The target is a DUF600 family protein from Herbaspirillum.

Target sequence: MDSNFHIDNEKIYEEVFNILAELAVEPWDYLQVSGAILNKNLSEVMTIQGSSEGRIEDIPIGWKIFDIQDLVIHLRKMFLESTGQRIWGFKFDFFKSGKFTAQFDYEKPINFDEEDDFIN

Starting minibinder sequence: SKFSRKKMSYEEILEFLEKLIKKFDSELRPLDSDSKSNKVEDLLEDPNVKQFAIKLKVDGKEVILQIQKWKNGFVIANVYGDYTIEELEKIVSQ

Backbone model:
């Protein structure tokens, strides 16, 4: 395994957090982003902020969603190069305490259609 | 299926996107080019633009569509926001 794998992953998680935290509207107790990871884009992306009282609101992420997309697609490349496994989904939870959790889906979606790439 | 993407002809994607722009405040952004065009036709036709996004304001909510150029057509590869493509199609056909 690449000796820099953990350090590089933590930089990606930190950048995702910084984007969410900059755009989230106080008060919040946790921030969350999740989605599917396809070949060249994410799908079904949710960016939310929540409170301990159970309130859940969308984060007004705007164009920054494409920065998150680039970071997550880069993370997929790192997983593939370091472990040989492709991630197809993710869920990051960032708690105000500083706690962070990451969940990954390693199963290809059942109905995913491979696509001809006319650009390349 | 959520991951099975409908391939659209030039005329189909242009008509759909222009109806959205006519109905809603919008902003265009190429994702992999320095293009400065604000016109959907220019982005669809520019060979240096492989994909672009359109941001819409739909009933006070932000919706972003990501459009990709494939070998034999165009695909809406991602919809960020609280609307599906089907819902947006229904809205613009009213």
């Amino acid at each position: 395994m690449d000796s820099n794998f953990h350090i590089d992953n933590e930089k990606i998680y930190e950048e995702v957090f910084n984007i969410l935290a900059e755009l989230a509207v106080e008060p919040w107790d946790y921030l969350q982003v999740s989605g599917a990871i396809l070949n060249k884009n994410l799908s079904e992306v949710m960016t939310i902020q929540g409170s301990s009282e159970g309130r859940i609101e969308d984060i007004p992420i705007g164009w920054k969603i494409f920065d998150i997309q680039d970071l997550v697609i880069h993370l997929r490349k790192m997983f593939l190069e370091s472990t040989g496994q492709r991630i197809w989904g993710f869920k990051f939870d960032f708690f105000k305490s500083g706690k962070f959790t990451a969940q990954f889906d390693y199963e290809k979606p059942i109905n995913f259609d491979e696509e001809d790439d006319f650009i390349n | 299926s959520k991951f099975s993407r409908k391939k659209m002809s030039y005329e189909e994607i242009l008509e759909f996107l222009e109806k959205l722009i006519k109905k809603f405040d919008s902003e265009l952004r190429p994702l992999d080019s320095d293009s400065k065009s604000n016109k959907v036709e220019d982005l669809l036709e520019d060979p240096n633009v492989k994909q672009f996004a359109i941001k819409l304001k739909v009933d006070g909510k932000e919706v972003i569509l990501q459009i990709q150029k494939w070998k034999n057509g165009f695909v809406i590869a991602n919809v960020y926001g609280d609307y599906t493509i089907e819902e947006l199609e229904k809205i613009v056909s009213q």

Every structure and every effect on binding described here comes from computation, not experiment.

Estimate whether the binder substitutions Ala53→Ser and Lys71→Met together improve, impair or maintain binding.

Result: They likely impair it severely, so the starting design remains the incumbent, the best so far. Ala53 lies on a strand against the target's Trp63 and Phe66, while Lys71, in a loop, has no lasting contact. The variant cannot be placed reliably on the target. A hydroxyl may suit that aromatic patch poorly, but neither substitution is tested alone.

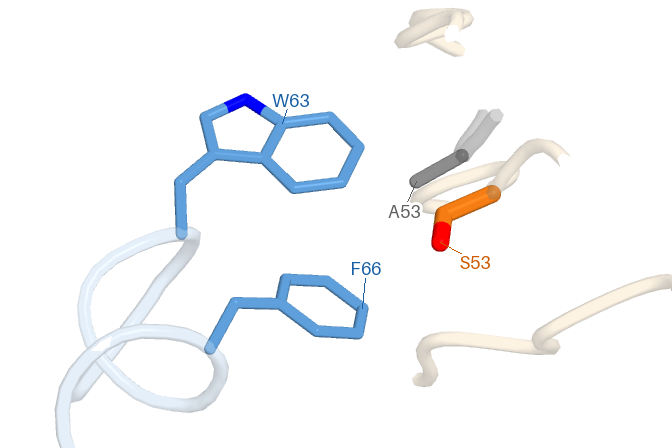
Ala53→Ser beside target Trp63 and Phe66, with the old side chain gray, the new one orange and target residues blue. These views use one predicted model apiece and draw its polar contacts as dashes; the text follows the consensus of the predictions, so the two can differ.

Do Asp32→Asn and Ala77→Val compromise recognition of the target?

Result: No, predicted recognition is about the same, and the incumbent stays. Loop residue 32 goes from no stable contact to grazing the target's Asp70. On the binder's fifth strand, Val77 rests against target Asn41, where alanine made a backbone hydrogen bond. Binder Lys2 also loses target Glu44, so small gains and losses may cancel.

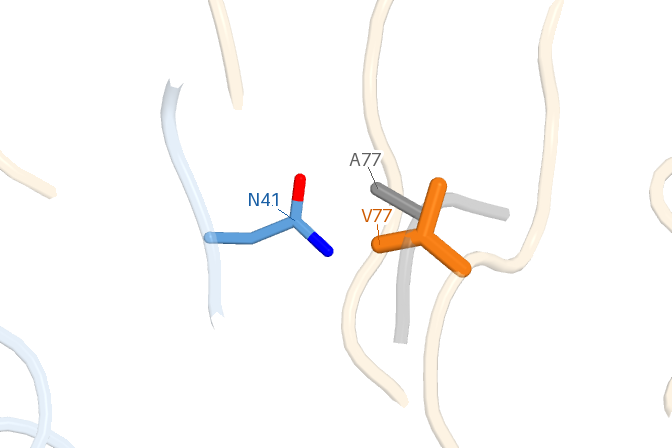
Ala77→Val beside target Asn41.

If Ile54→Pro and Lys55→Arg were made, would you expect a stronger or weaker binder?

Result: Much weaker, by prediction, and the variant is dropped. In the incumbent's third strand, Lys55 lies against the target's Trp63 and Ile54 only brushes it. The variant yields no trustworthy complex. Proline lacks the backbone NH used in strand pairing, making it the likelier culprit, though arginine cannot be cleared.

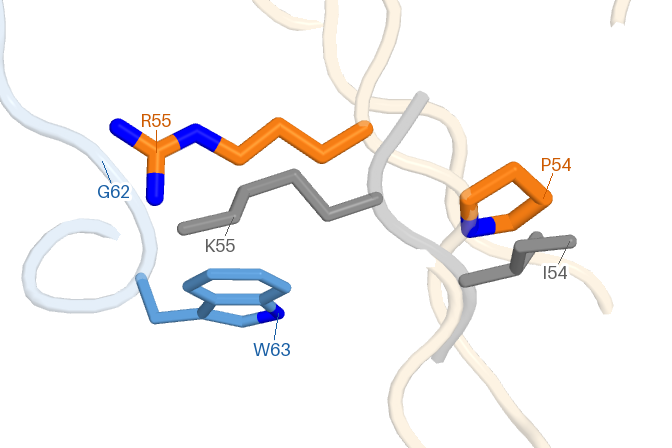
Ile54→Pro and Lys55→Arg near target Gly62 and Trp63.

Estimate whether Phe3→Gln and Ser4→Met improve, impair or maintain binding.

Result: They likely maintain it, and the incumbent stays. Phe3, in the binder's N-terminal loop, nestles among the target's Ala36, Leu38, Pro109 and Phe112, whereas glutamine rests on Asn111. Met4 gives up serine's hydrogen bond to target Asp113 and finds no regular partner. The contacts do not explain why these losses cost so little.

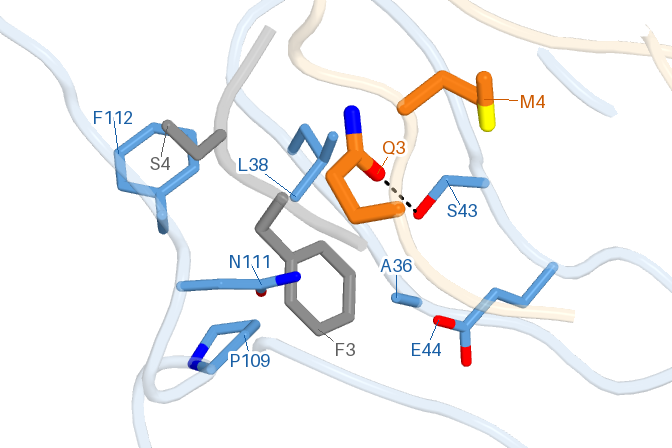
Phe3→Gln and Ser4→Met with target residues including Ala36, Leu38, Pro109, Asn111 and Phe112.

Do Lys2→Leu and Leu31→Phe compromise recognition?

Result: Yes, predicted recognition suffers, and neither is kept. Leu2 still touches the target's Glu44 but cannot form lysine's salt bridge. Phe31 lies against target Phe66, as leucine did from the same loop. Binder Glu27 also loses its hydrogen bond to target Trp63, while binder Arg29 gains one to that residue's backbone. The salt bridge alone is a doubtful explanation, since both of the neutral variants above lose it too.

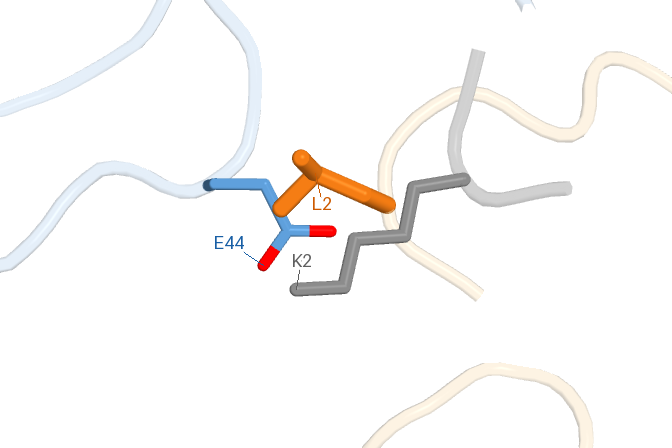
Lys2→Leu beside target Glu44.

With Phe3→Tyr and Ala53→Tyr, would you expect a stronger or weaker binder?

Result: Far weaker in the prediction, so the incumbent stands. No dependable binding arrangement emerges. Tyr3 adds a hydroxyl to a ring that sat in a nonpolar pocket, and Tyr53 puts a large ring where a methyl group met the target's Trp63 and Phe66. Crowding at position 53 is plausible, but either substitution could be responsible.

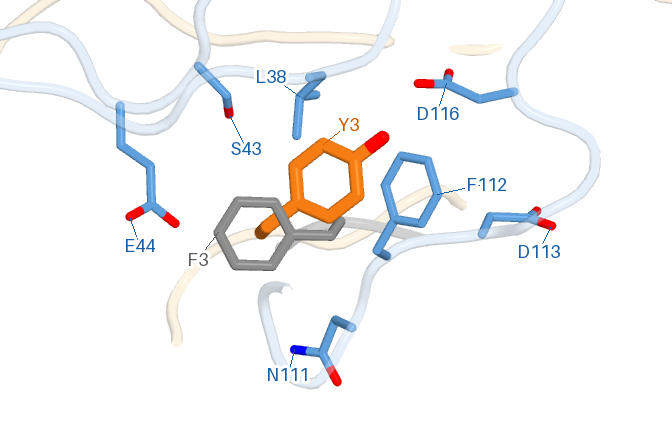
Phe3→Tyr near target residues including Leu38, Asn111, Phe112 and Asp113.

Estimate whether Arg5→Lys and Glu27→Leu improve, impair or maintain binding.

Result: They likely impair it, and both are discarded. On the first strand, Arg5 hydrogen-bonds to the target's Asn41, whereas lysine just skims Ser43. On the second, Glu27 both lies against target Trp63 and hydrogen-bonds to it, whereas leucine hardly reaches it. Losing these polar contacts may explain the decline. A nonpolar side chain does not automatically fit better beside tryptophan.

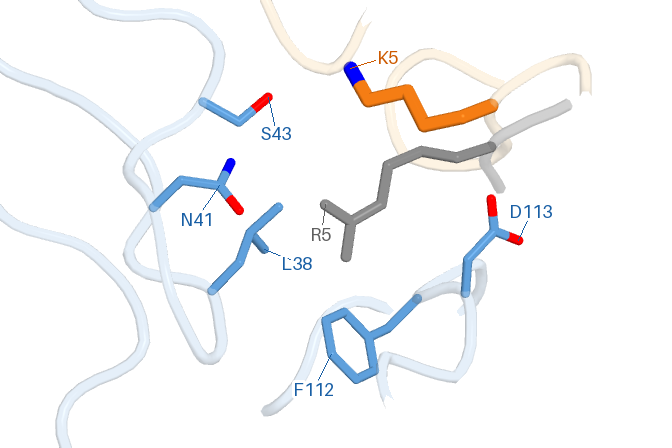
Arg5→Lys near target residues including Asn41 and Ser43.

Do Lys55→Leu and Ala77→Val compromise recognition?

Result: No, predicted recognition improves, and this variant becomes the incumbent. Leu55 takes over lysine's place against the target's Trp63, and Val77 again trades a backbone hydrogen bond for packing on target Asn41. Binder Trp70 gains contact with target Asp116, while Lys2 lets go of target Glu44. Leucine may cover the indole ring without the cost of shielding a charge from water. Val77's earlier neutral showing points toward Leu55 as the source of the gain, but that variant also carried Asn32, so the credit is uncertain.

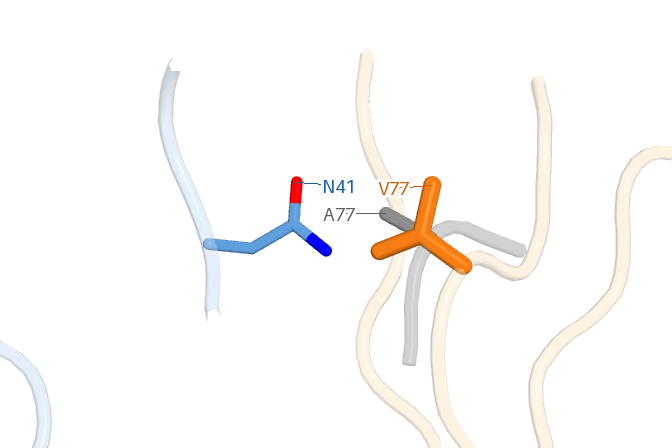
Ala77→Val beside target Asn41.

If Leu55→Phe and Tyr80→Phe were made, would you expect a stronger or weaker binder?

Result: Weaker, as modelled, so Leu55 and Tyr80 stay. Phe55 still meets the target's Trp63, and Phe80, on the fifth strand, keeps tyrosine's contacts with target Val45, Ile65 and Phe66. Binder Trp70 loses target Asp116. With so little changed, the contacts cannot say whether the added bulk at 55 or the missing hydroxyl at 80 is to blame.

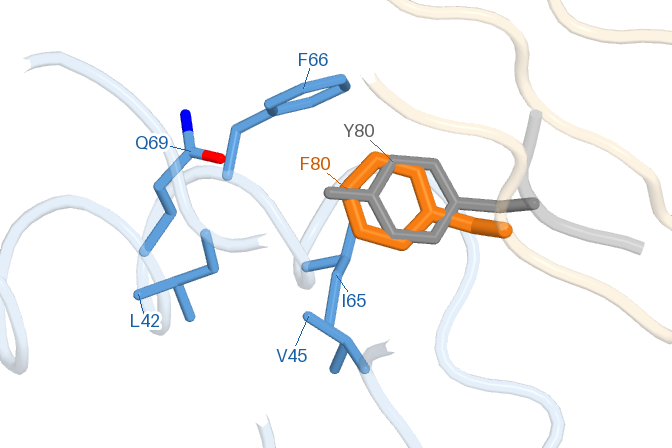
Tyr80→Phe with target residues including Val45, Ile65 and Phe66.

Estimate whether Leu55→Tyr alone improves, impairs or maintains binding.

Result: It likely impairs binding, and leucine is retained. Both side chains lie against the target's Trp63, so the contacts offer no clear cause. This time the effect belongs to one position. Together with the preceding variant, it suggests that a six-membered aromatic ring is too bulky or rigid to sit well here.

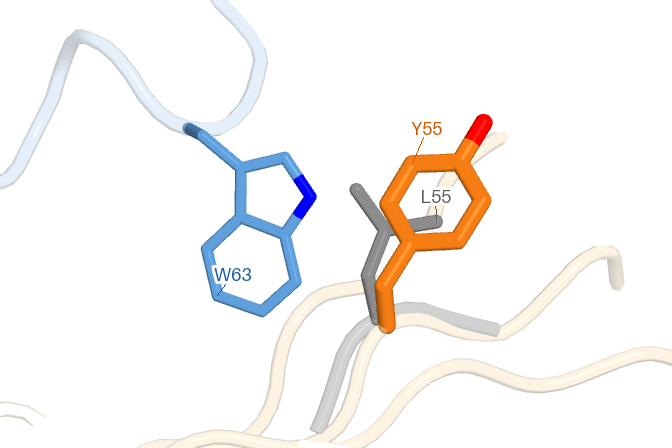
Leu55→Tyr beside target Trp63.

Does Tyr80→Arg compromise recognition?

Result: No, recognition is predicted to improve, giving a new incumbent. Tyrosine lay against the target's Val45, Ile65 and Phe66. Arginine instead runs along Ile61 and hydrogen-bonds to Thr47 and the backbone of Ile59. Its long stem and polar tip seem suited to a site that mixes nonpolar surface with hydrogen-bond acceptors.

The binder also shifts. Its Arg5 now meets target Phe112, Leu55 meets Gly62 and Glu62 meets Pro60, while binder Asn78 loses a hydrogen bond to the backbone of target Leu42. The gain belongs to this one substitution, but may arise partly through the repositioning.

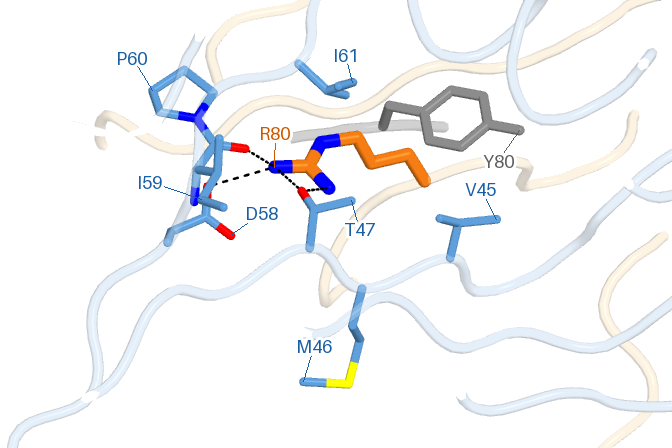
Tyr80→Arg with target residues including Thr47, Asp58, Ile59 and Ile61.

With Arg29→Lys and Asn78→Ser, would you expect a stronger or weaker binder?

Result: Stronger, by prediction, and both substitutions enter the incumbent. Lys29, on the second strand, lies against the target's Trp63 as arginine did. Ser78 preserves asparagine's backbone hydrogen bonds to target Ser43 and Glu44, and adds another hydrogen bond to Glu44. Nearby, binder Gly81 pairs backbone to backbone with target Val45, and Arg80 reaches target Ile65. A smaller residue at 78 may let the two backbones settle together, although its effect cannot be separated from that of Lys29.

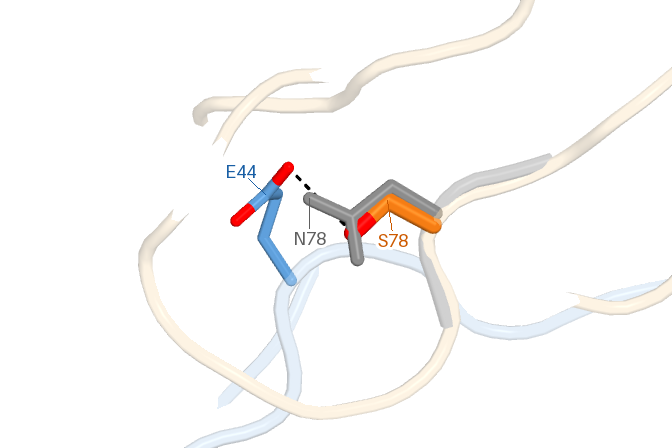
Asn78→Ser beside target Glu44.

Estimate whether Ser1→Asp and Arg5→Lys improve, impair or maintain binding.

Result: They likely impair it greatly, and the incumbent is unchanged. Ser1 touches the target's Ala36 and makes a backbone hydrogen bond to Asp105, whereas aspartate only grazes Glu44. Arg5 by now lies on target Phe112 and forms a salt bridge with Asp117, whereas lysine contacts Asp113 instead. The binder moves, and its Phe3 loses target Asn111 and Phe112. An added negative charge may be unwelcome among these acidic residues, and lysine lacks arginine's flat, multi-donor tip. Either could unseat the N-terminal segment.

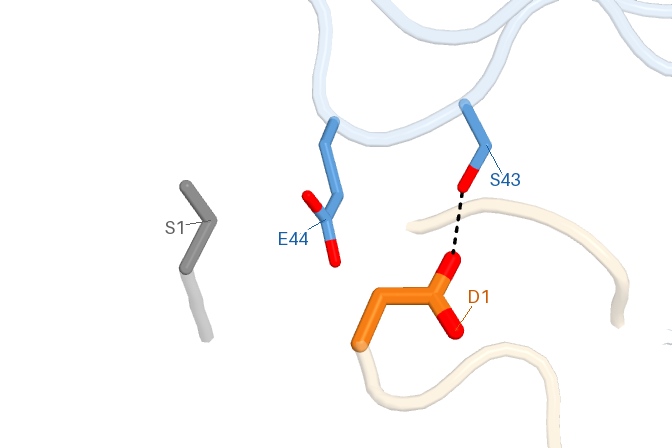
Ser1→Asp near target Ser43 and Glu44, with the old binder laid onto the new pose.

Do Glu27→Asp and Ile54→Glu compromise recognition?

Result: Yes, predicted recognition is badly compromised, and neither is adopted. Asp27 keeps glutamate's hydrogen bond and packing with the target's Trp63, and residue 54 remains at the fringe of that ring. Yet the binder shifts, and its Ser1 and Lys2 lose their hold on the target. The local contacts explain little. Ile54 may support the binder's own fold, where a charge would be costly, but the shorter side chain at 27 could also contribute.

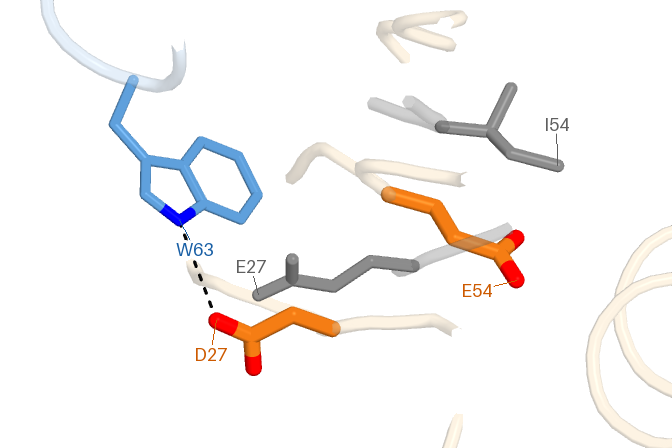
Glu27→Asp and Ile54→Glu near target Trp63.

If Leu55→His were made, would you expect a stronger or weaker binder?

Result: Neither; predicted binding is comparable, and Leu55 stays. Histidine keeps the contact with the target's Trp63 but not the one with Gly62, and binder Glu27 loses its hydrogen bond to Trp63. That bond therefore seems dispensable here. Histidine's tolerance, set against the earlier tyrosine result, suggests that size matters more at 55 than strict hydrophobicity.

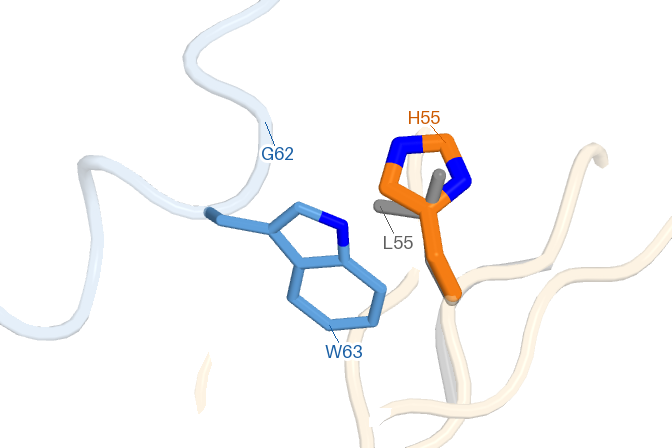
Leu55→His beside target Gly62 and Trp63.

Estimate whether Phe3→Gln and Leu55→Phe improve, impair or maintain binding.

Result: They likely impair it severely, and the incumbent holds. Phe3 sits among the target's Leu38, Pro109, Asn111 and Phe112, whereas glutamine merely brushes Asn111 and Asp113. Phe55 keeps target Trp63 but loses Gly62, and binder Ser1 and Ser4 lose their backbone hydrogen bonds to the target. Gln3 was tolerated alongside Met4 in the starting design, so either the N-terminal segment now matters more or Phe55 accounts for much of the loss.

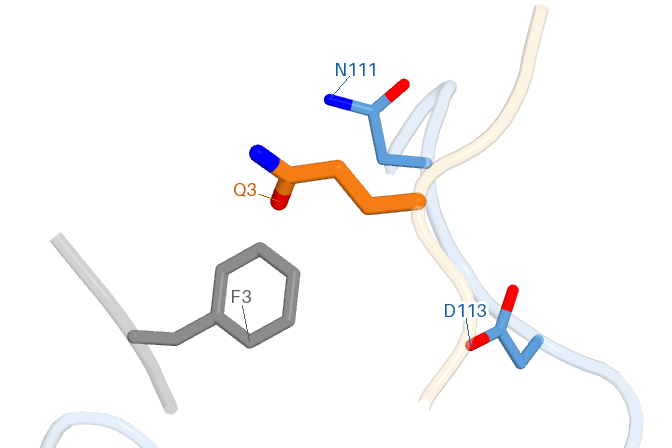
Phe3→Gln near target Asn111 and Asp113, with the old binder laid onto the new pose.

The best design overall carries Arg29→Lys, Lys55→Leu, Ala77→Val, Asn78→Ser and Tyr80→Arg. Its interface is modelled with confidence, and it is predicted to bind far better than the starting design.

Final sequence: SKFSRKKMSYEEILEFLEKLIKKFDSELKPLDSDSKSNKVEDLLEDPNVKQFAILLKVDGKEVILQIQKWKNGFVIVSVRGDYTIEELEKIVSQ

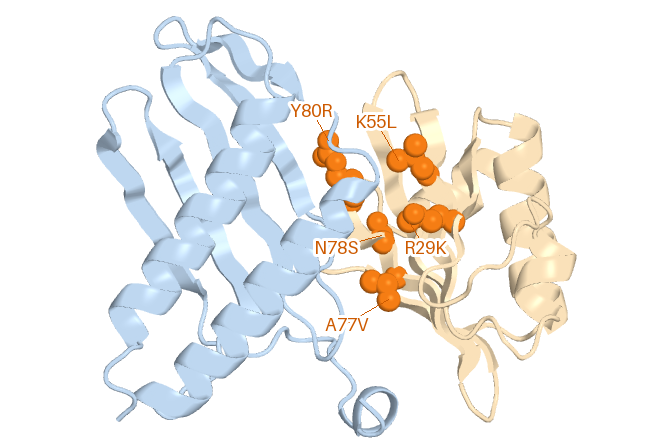
The whole final complex, with the target pale blue, the binder pale orange and side chains that differ from the start as orange spheres.

The predictions favor a binder that holds this target in three places. The first is the target's helical patch of Gly62, Trp63 and Phe66, covered by binder Glu27, Lys29, Leu31, Ala53, Leu55 and Ile64. A medium-sized side chain suits position 55, with leucine and histidine comparable, while tyrosine and probably phenylalanine are best avoided. Keeping Ala53 and Ile54 looks prudent, since every variant replacing either fares far worse, though always with a second substitution.

The second is the target's Ser43 to Val45 stretch, which pairs with the backbone of binder residues 78 to 81. Here the favored design has a small hydrogen-bonding residue at 78 and arginine at 80, the one substitution shown to help on its own. In the final model, Arg80 lies along target Ile61 and Ile65, hydrogen-bonds to Thr47 and the Ile59 backbone, and forms a salt bridge with Asp58.

The third is the pocket around target Leu38, Pro109 and Phe112, with its acidic surroundings. On evidence from paired substitutions only, the predictions favor a nonpolar ring at binder position 3, arginine rather than lysine at 5 to reach target Asp117, and no acidic side chain at position 1.